# Shaping a nanobody against a Chitinophagaceae NTPase

The target is an NTPase from the bacterial family Chitinophagaceae, or possibly one domain of it. The binding site spans part of a helix, neighboring strands and the loops between them.

Target sequence: MSIVIFSMPVHSGKTTLLMHWCKQQKNVQGILMPDINGQRMFLNIATQQIFPAQCMDSNTNKELISIGKYYFFADTFKKANNILLQALGANPEWLVIDEIGKLELQGKGFYESVKLIIDYYRNSDRKLLLVVRDSLVKEVVDFFGVKHFALIHKL

The binder starts as this 125-residue nanobody: QVQLVESGGGSVQAGGSLRLSCAASGSISDILAVGWFRQAPGKEREGVAALNLMGGGTYYADSVKGRFTVSLDNAKNTVYLQMNSLKPEDTALYYCAARTEPFDGDDFFGGMNYWGQGTQVTVSA

Folding the sequences together gives this model.
Amino acid sequence: MSIVIFSMPVHSGKTTLLMHWCKQQKNVQGILMPDINGQRMFLNIATQQIFPAQCMDSNTNKELISIGKYYFFADTFKKANNILLQALGANPEWLVIDEIGKLELQGKGFYESVKLIIDYYRNSDRKLLLVVRDSLVKEVVDFFGVKHFALIHKL
Amino acid sequence: QVQLVESGGGSVQAGGSLRLSCAASGSISDILAVGWFRQAPGKEREGVAALNLMGGGTYYADSVKGRFTVSLDNAKNTVYLQMNSLKPEDTALYYCAARTEPFDGDDFFGGMNYWGQGTQVTVSA
Repeated sequence: MSIVIFSMPVHSGKTTLLMHWCKQQKNVQGILMPDINGQRMFLNIATQQIFPAQCMDSNTNKELISIGKYYFFADTFKKANNILLQALGANPEWLVIDEIGKLELQGKGFYESVKLIIDYYRNSDRKLLLVVRDSLVKEVVDFFGVKHFALIHKL
Repeated sequence: QVQLVESGGGSVQAGGSLRLSCAASGSISDILAVGWFRQAPGKEREGVAALNLMGGGTYYADSVKGRFTVSLDNAKNTVYLQMNSLKPEDTALYYCAARTEPFDGDDFFGGMNYWGQGTQVTVSA
């Protein structure tokens, strides 16, 4: 199975598990989304650069994307999508996308890159790790047309 | 806490080779990147070569590409810098450094938070 969905309950120390798992693999690229001091961040696996995803300032003039009570920077999501497309071109052993959720189901967030990446990995010798909450797995696979995948609850 | 100890420095004629070693100890499971840096007299410290231990991959300064190779021996928790075709311009104090957290810069050599004491490399004409 080239597409692997990692699913787990919320609030489970997910970032630490993913970073440790990455160190055990031969070659990994992609995006992780750690929470640091209550703010969601993007982490570029290839460069180890961290940068803000969630906007914490209600008075910003920057373009925002919202879901529920949360606001995200449109420009850093665009940067994160570009990183994912660059990672796809590098053809790593694993490409990791943390996390696919409600934003992507609305055609926002990682949607543009993920749609292309899933299509590529349907027939790849390489592996895609999608991180998805337990409650959203069925919706995500239906929405993106993922018919052949492995579902795991532990890394 | 991470401790880094360099070894393998010395004197060599131009065109020669040396291999530097960086032995890591302490909380080594926290290390995300290891790099080699150098500082020549009167110059600023510069990044030379580095390993990404989270996702894999290597980084090199343009001045050493094709001549230097960085590698890891997991069993010994040791990072090596193989230096070939050495030039007098490579004369410097060489440091091993490590990073244990992601950083907010865009230069892979940035954000190093643990440093060794350095080992001298001298290349004579």

Numbering runs sequentially along each chain and follows no antibody scheme. All structures and binding outcomes here are computed, and none has been checked by experiment.

The target offers nonpolar side chains at Met19, Leu43, Ile45 and Ile50, along with polar ones at Lys23, Thr47, Gln48 and Gln49. The nanobody meets them with its three binding loops, CDR1, CDR2 and CDR3, all of which reach target Gln48. Each variant is built on the best design so far and compared with it.

## CDR3 at the strand edge

The first variant, D104K, is predicted to strengthen binding. In CDR3, Asp104 only grazes target Ile50, whereas Lys104 rests against it and makes a backbone hydrogen bond to target Gln49. Lysine's long hydrocarbon stem may suit an isoleucine neighbor better than aspartate's short, charged side chain does. The substitution is carried forward.

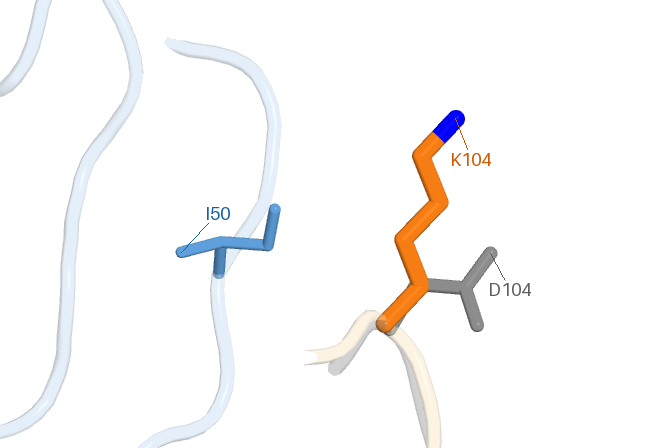
D104K beside target Ile50, with the old side chain in gray, the new one in orange and the target in blue. Dashes in these pictures mark polar contacts in a single prediction; the text follows the consensus of the predictions, so the two can differ.

## The nonpolar patch and its rim

L32F/M54F brings a large predicted loss. Beforehand, Leu32 in CDR1 touches target Met19 and hydrogen bonds through its backbone to Gln48, while Met54 in CDR2 lies against target Met19, Leu43, Ile45 and Gln48. With both phenylalanines, the nanobody cannot be placed reliably, so there are no new contacts to interpret. Rigid rings may crowd this shared patch, though either substitution could be responsible. Neither is kept.

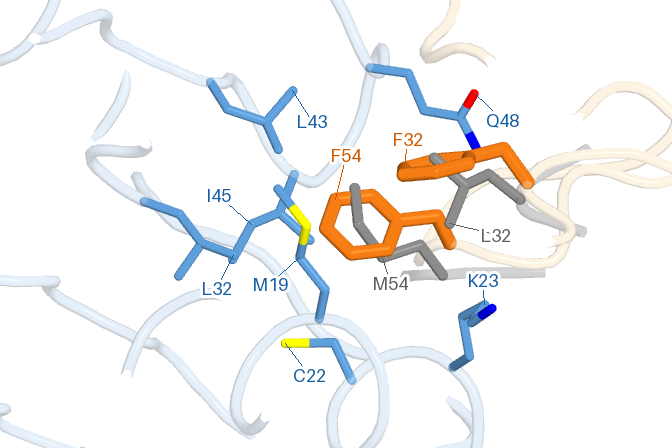
L32F/M54F, with target residues including Met19, Leu43, Ile45 and Gln48.

Predicted binding is also far weaker with L53D/P102L, which is dropped. Leu53 in CDR2 has little contact with the target, and Asp53 gains a salt bridge to target Lys23. In CDR3, Leu102 touches target Met19, Leu43 and Ile50, just as proline does, and binder Asp106 gains a hydrogen bond to target Gln49.

However, binder Phe103 loses its backbone hydrogen bonds to target Gln48 and Ile50, along with its packing against Gln48. Proline's ring may help hold that stretch in position, but the effects of the two substitutions cannot be separated.

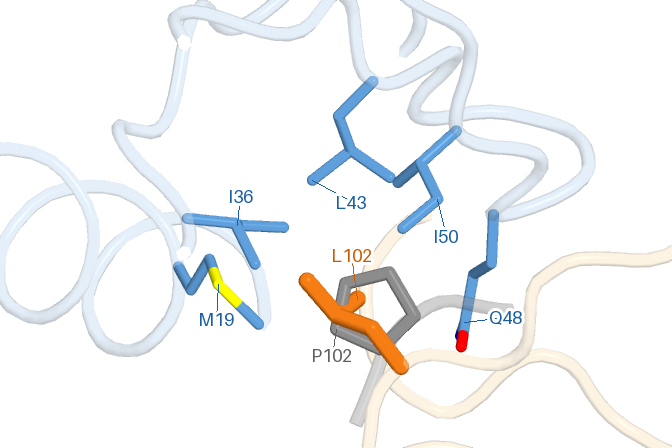
P102L with target Met19, Ile36, Leu43, Gln48 and Ile50.

The calculation disfavors F108H. Phe108 in CDR3 covers target Thr47 and Gln48, while histidine reaches only Thr47, and binder Lys104 also slips off target Ile50. The smaller, more polar ring probably covers this rim less well, so phenylalanine stays.

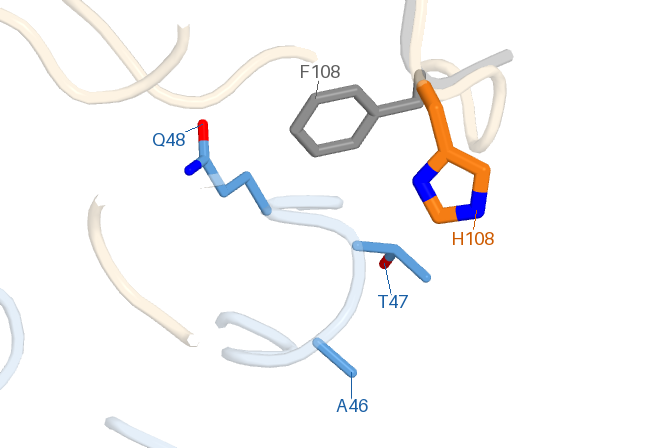
F108H beside target Ala46, Thr47 and Gln48.

M54L/F103I yields a predicted gain. Binder Leu54 keeps methionine's contacts with target Met19, Ile45 and Gln48, and trades Leu43 for Cys22 on the helix. Binder Ile103 gives up the ring's packing against target Gln48 but preserves the backbone pairing with Gln48 and Ile50. Elsewhere, binder Pro102 loses touch with target Met19, as does binder Lys104 with target Ile50.

These contacts do not readily explain the gain. Isoleucine's preference for extended backbones could contribute, but neither substitution can be credited alone. Both join D104K in the best design so far.

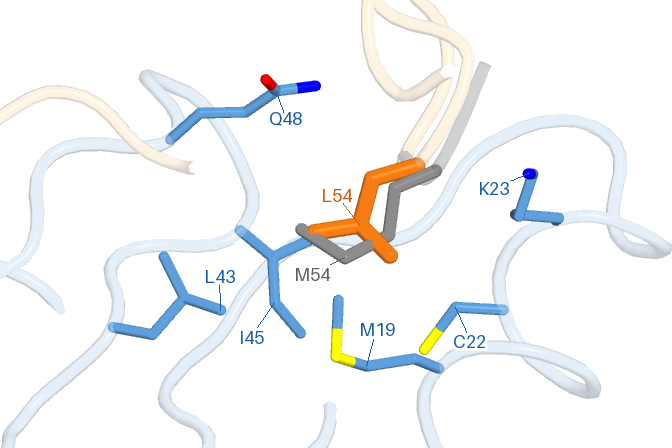
M54L among target Met19, Cys22, Lys23, Leu43, Ile45 and Gln48.

## Around target Gln48

A33I is predicted to weaken binding sharply. Ala33 in CDR1 sits just within reach of target Gln48, and isoleucine presses directly against it. Meanwhile, binder Phe108 loses its own contact with Gln48, and binder Gly105 loses its backbone hydrogen bond to target Gln49. The extra bulk seems to displace CDR3, and alanine is retained.

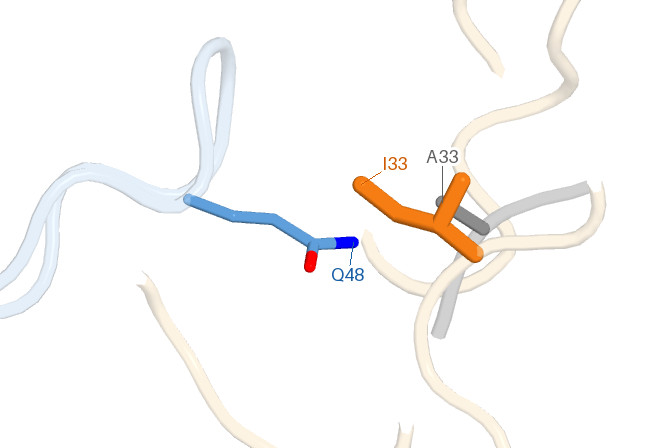
A33I next to target Gln48.

N52Y is strongly disfavored by the calculation. Asn52 in CDR2 hydrogen bonds to the target backbone at Ile45 and Ala46, and both bonds to and rests on Gln48. Tyrosine lies against target Thr47 and Gln48 but makes none of those bonds.

The changes spread: binder Gly55 and Lys104 lose their backbone bonds to target Val28 and Gln49, respectively, and binder Phe108 leaves Gln48. New contacts with Gln49 from binder Ile103 and Asp106 do not compensate. The compact amide apparently fits a polar niche that a large ring cannot, and Asn52 stays.

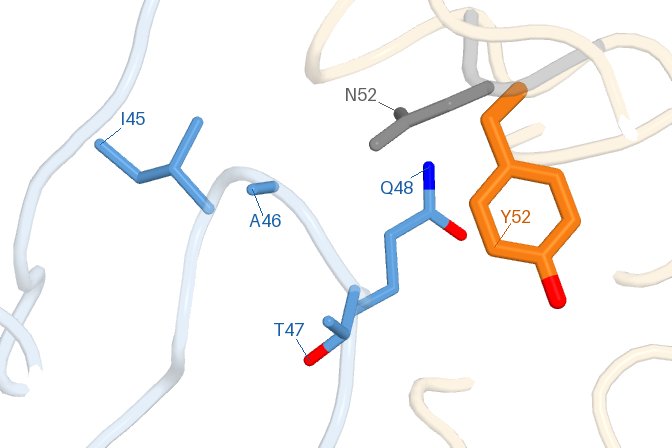
N52Y with target Ile45, Ala46, Thr47 and Gln48.

## CDR1 and the target helix

I31Y leaves predicted binding about the same. Binder Ile31 makes a backbone hydrogen bond to target Lys23, which Tyr31 merely brushes, while binder Leu54 gains a backbone bond to that lysine. The loss and gain may offset each other, and the substitution is not adopted.

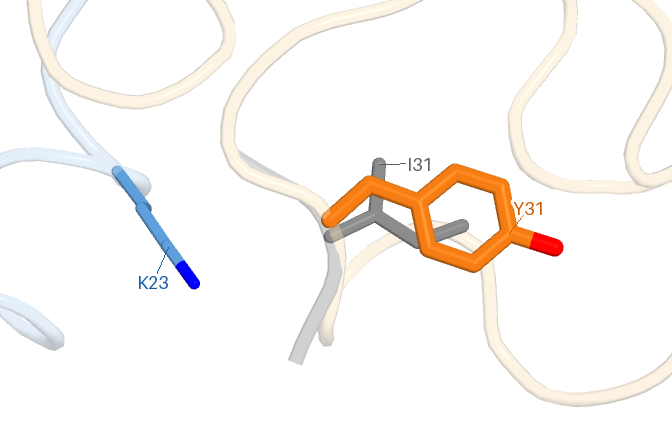
I31Y near target Lys23.

S29Y/Y59S also makes little predicted difference and is set aside. Binder position 29 keeps its hydrogen bond to target Lys23, which uses the backbone and so need not depend on the side chain. In CDR2, Ser59 loses tyrosine's hydrogen bond to the backbone of target Ala46 and finds no lasting contact, suggesting that this bond is dispensable.

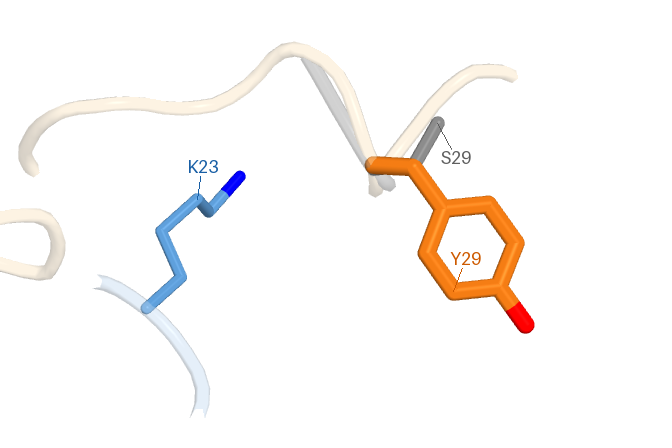
S29Y beside target Lys23.

With I28W, predicted binding is essentially unchanged. Both isoleucine and tryptophan at this CDR1 position only skim target Lys23, so the larger ring appears to have little to engage. Binder Asp106 gains a hydrogen bond to target Gln49 without evident benefit, and Ile28 remains.

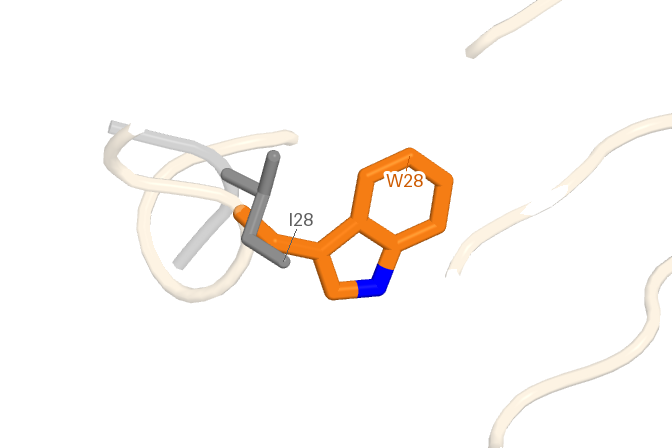
I28W, with no target residue close enough to be drawn.

## CDR2 and CDR3 over the strands

P102N causes a large predicted loss and is discarded. Both proline and asparagine at this CDR3 position contact target Leu43 and Ile50, so the contacts alone do not explain it. One plausible cost is placing a polar amide against nonpolar side chains, where it sheds water without finding hydrogen bond partners.

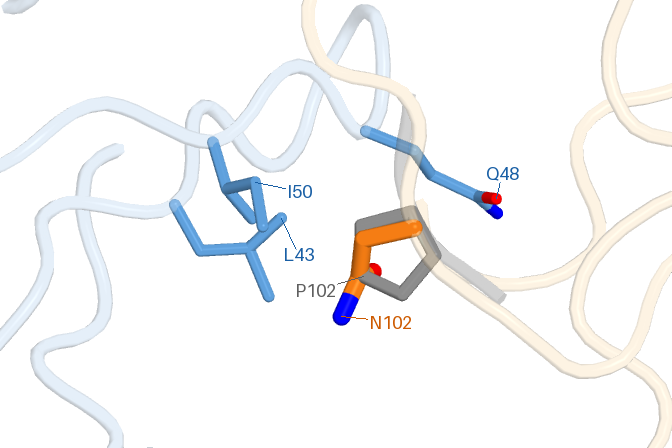
P102N with target Leu43, Gln48 and Ile50.

The calculation is indifferent to L54M/Y59T, which is not kept. Binder Met54 regains target Leu43 in place of Cys22, and binder Thr59 loses the bond to target Ala46 with no stable replacement. Leucine and methionine both seem to suit the patch, and Tyr59 again looks replaceable, although opposing effects could be hidden in the pair.

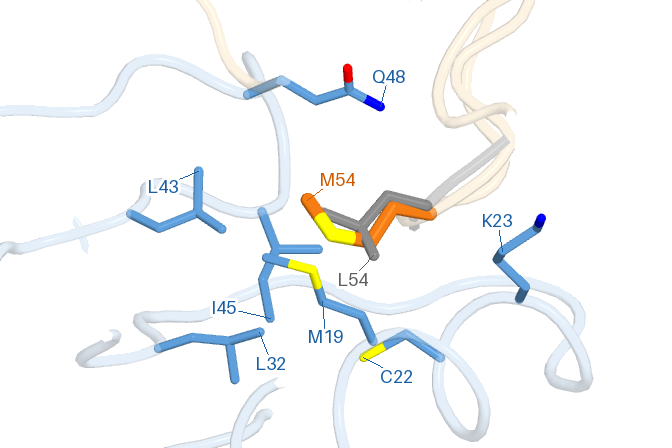
L54M, with target residues including Met19, Cys22, Leu43 and Ile45.

P102M is predicted to bind about as well as the best design so far. Binder Met102 maintains contact with target Leu43 and Ile50, and binder Leu54 picks up a backbone bond to target Lys23. Proline stays, but its ring is evidently not essential here. The contrast with asparagine suggests that nonpolar character matters, so the earlier loss with L53D/P102L may reflect leucine's branched shape, the accompanying aspartate or the different neighbors in that design.

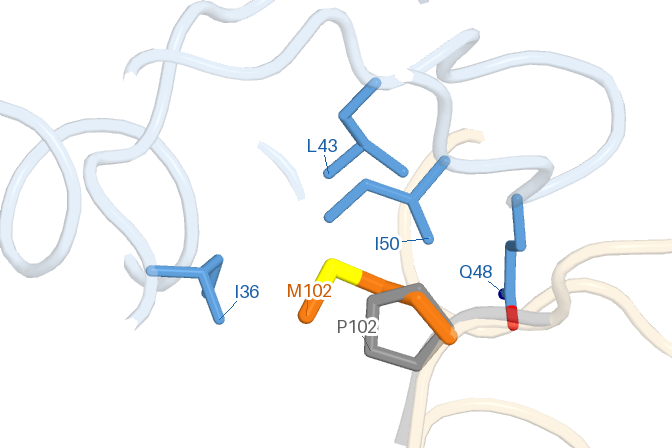
P102M with target Ile36, Leu43, Gln48 and Ile50.

## Backbone contacts at the margins

S29A/D106G produces no clear predicted gain or loss. Ala29 in CDR1 preserves the backbone bond to target Lys23. In CDR3, Asp106 scarcely meets target Gln49, whereas Gly106 bonds to it through the backbone as binder Lys104 lets go. This looks like an even exchange, and the pair is not carried forward.

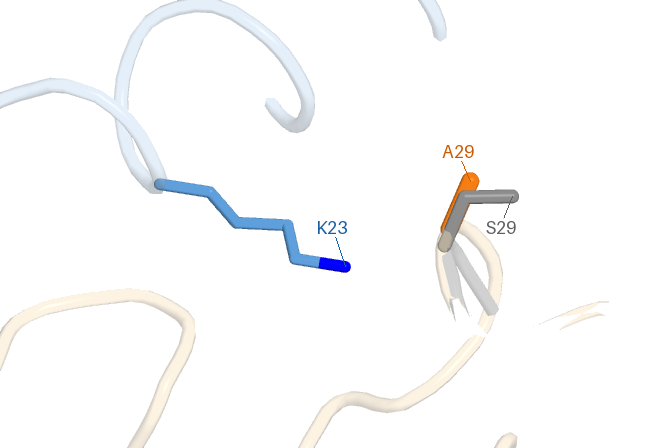
S29A next to target Lys23.

For G55S, predicted binding holds roughly level. Serine keeps this CDR2 position's backbone pairing with target Val28 and adds contact with Ile45. Binder Leu54 shifts from target Ile45 to Lys23, and binder Leu32 loses target Met19. Packing seems to be redistributed without net benefit, so glycine stays.

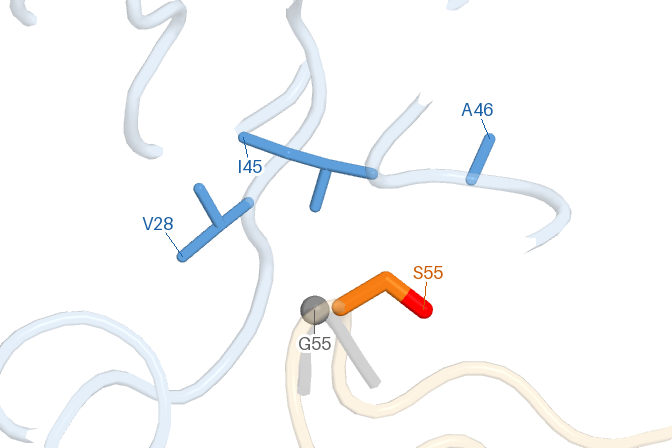
G55S with target Val28, Ile45 and Ala46.

## The whole interface

The best design overall carries M54L/F103I/D104K. Its predicted binding is far stronger than that of the starting nanobody, and its interface is modelled with confidence.

Final sequence: QVQLVESGGGSVQAGGSLRLSCAASGSISDILAVGWFRQAPGKEREGVAALNLLGGGTYYADSVKGRFTVSLDNAKNTVYLQMNSLKPEDTALYYCAARTEPIKGDDFFGGMNYWGQGTQVTVSA

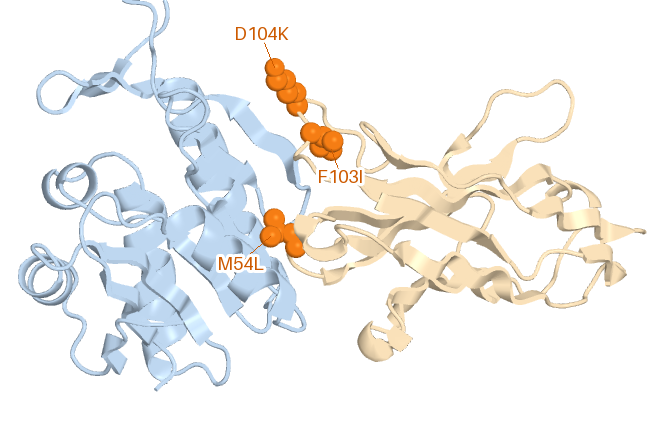
The final complex, with the target in pale blue, the binder in pale orange and the side chains changed by M54L/F103I/D104K as orange spheres.

The predictions favor a binder that surrounds target Gln48 and pairs its backbone with the strand running to Ile50. On the nanobody, that means a compact hydrogen-bonding Asn52, a small Ala33 and the nonpolar ring of Phe108. Binder Arg99 also bonds to target Gln48, though it is never varied. Along the strand, the favored CDR3 combines Ile103 with Lys104, where lysine is preferred to aspartate.

Over the target's nonpolar patch, the predictions favor leucine or methionine at binder position 54 and proline or methionine at 102, with Leu32 alongside. Binder positions 28, 29, 31, 55, 59 and 106 tolerate the substitutions tried without a predicted gain.

The calculations argue against phenylalanines at both 32 and 54, extra bulk at 33 or 52, and more polar side chains at 102 or 108. In these models, a new salt bridge or packing contact does not pay off when the hydrogen bonds around target Gln48 are lost along the way.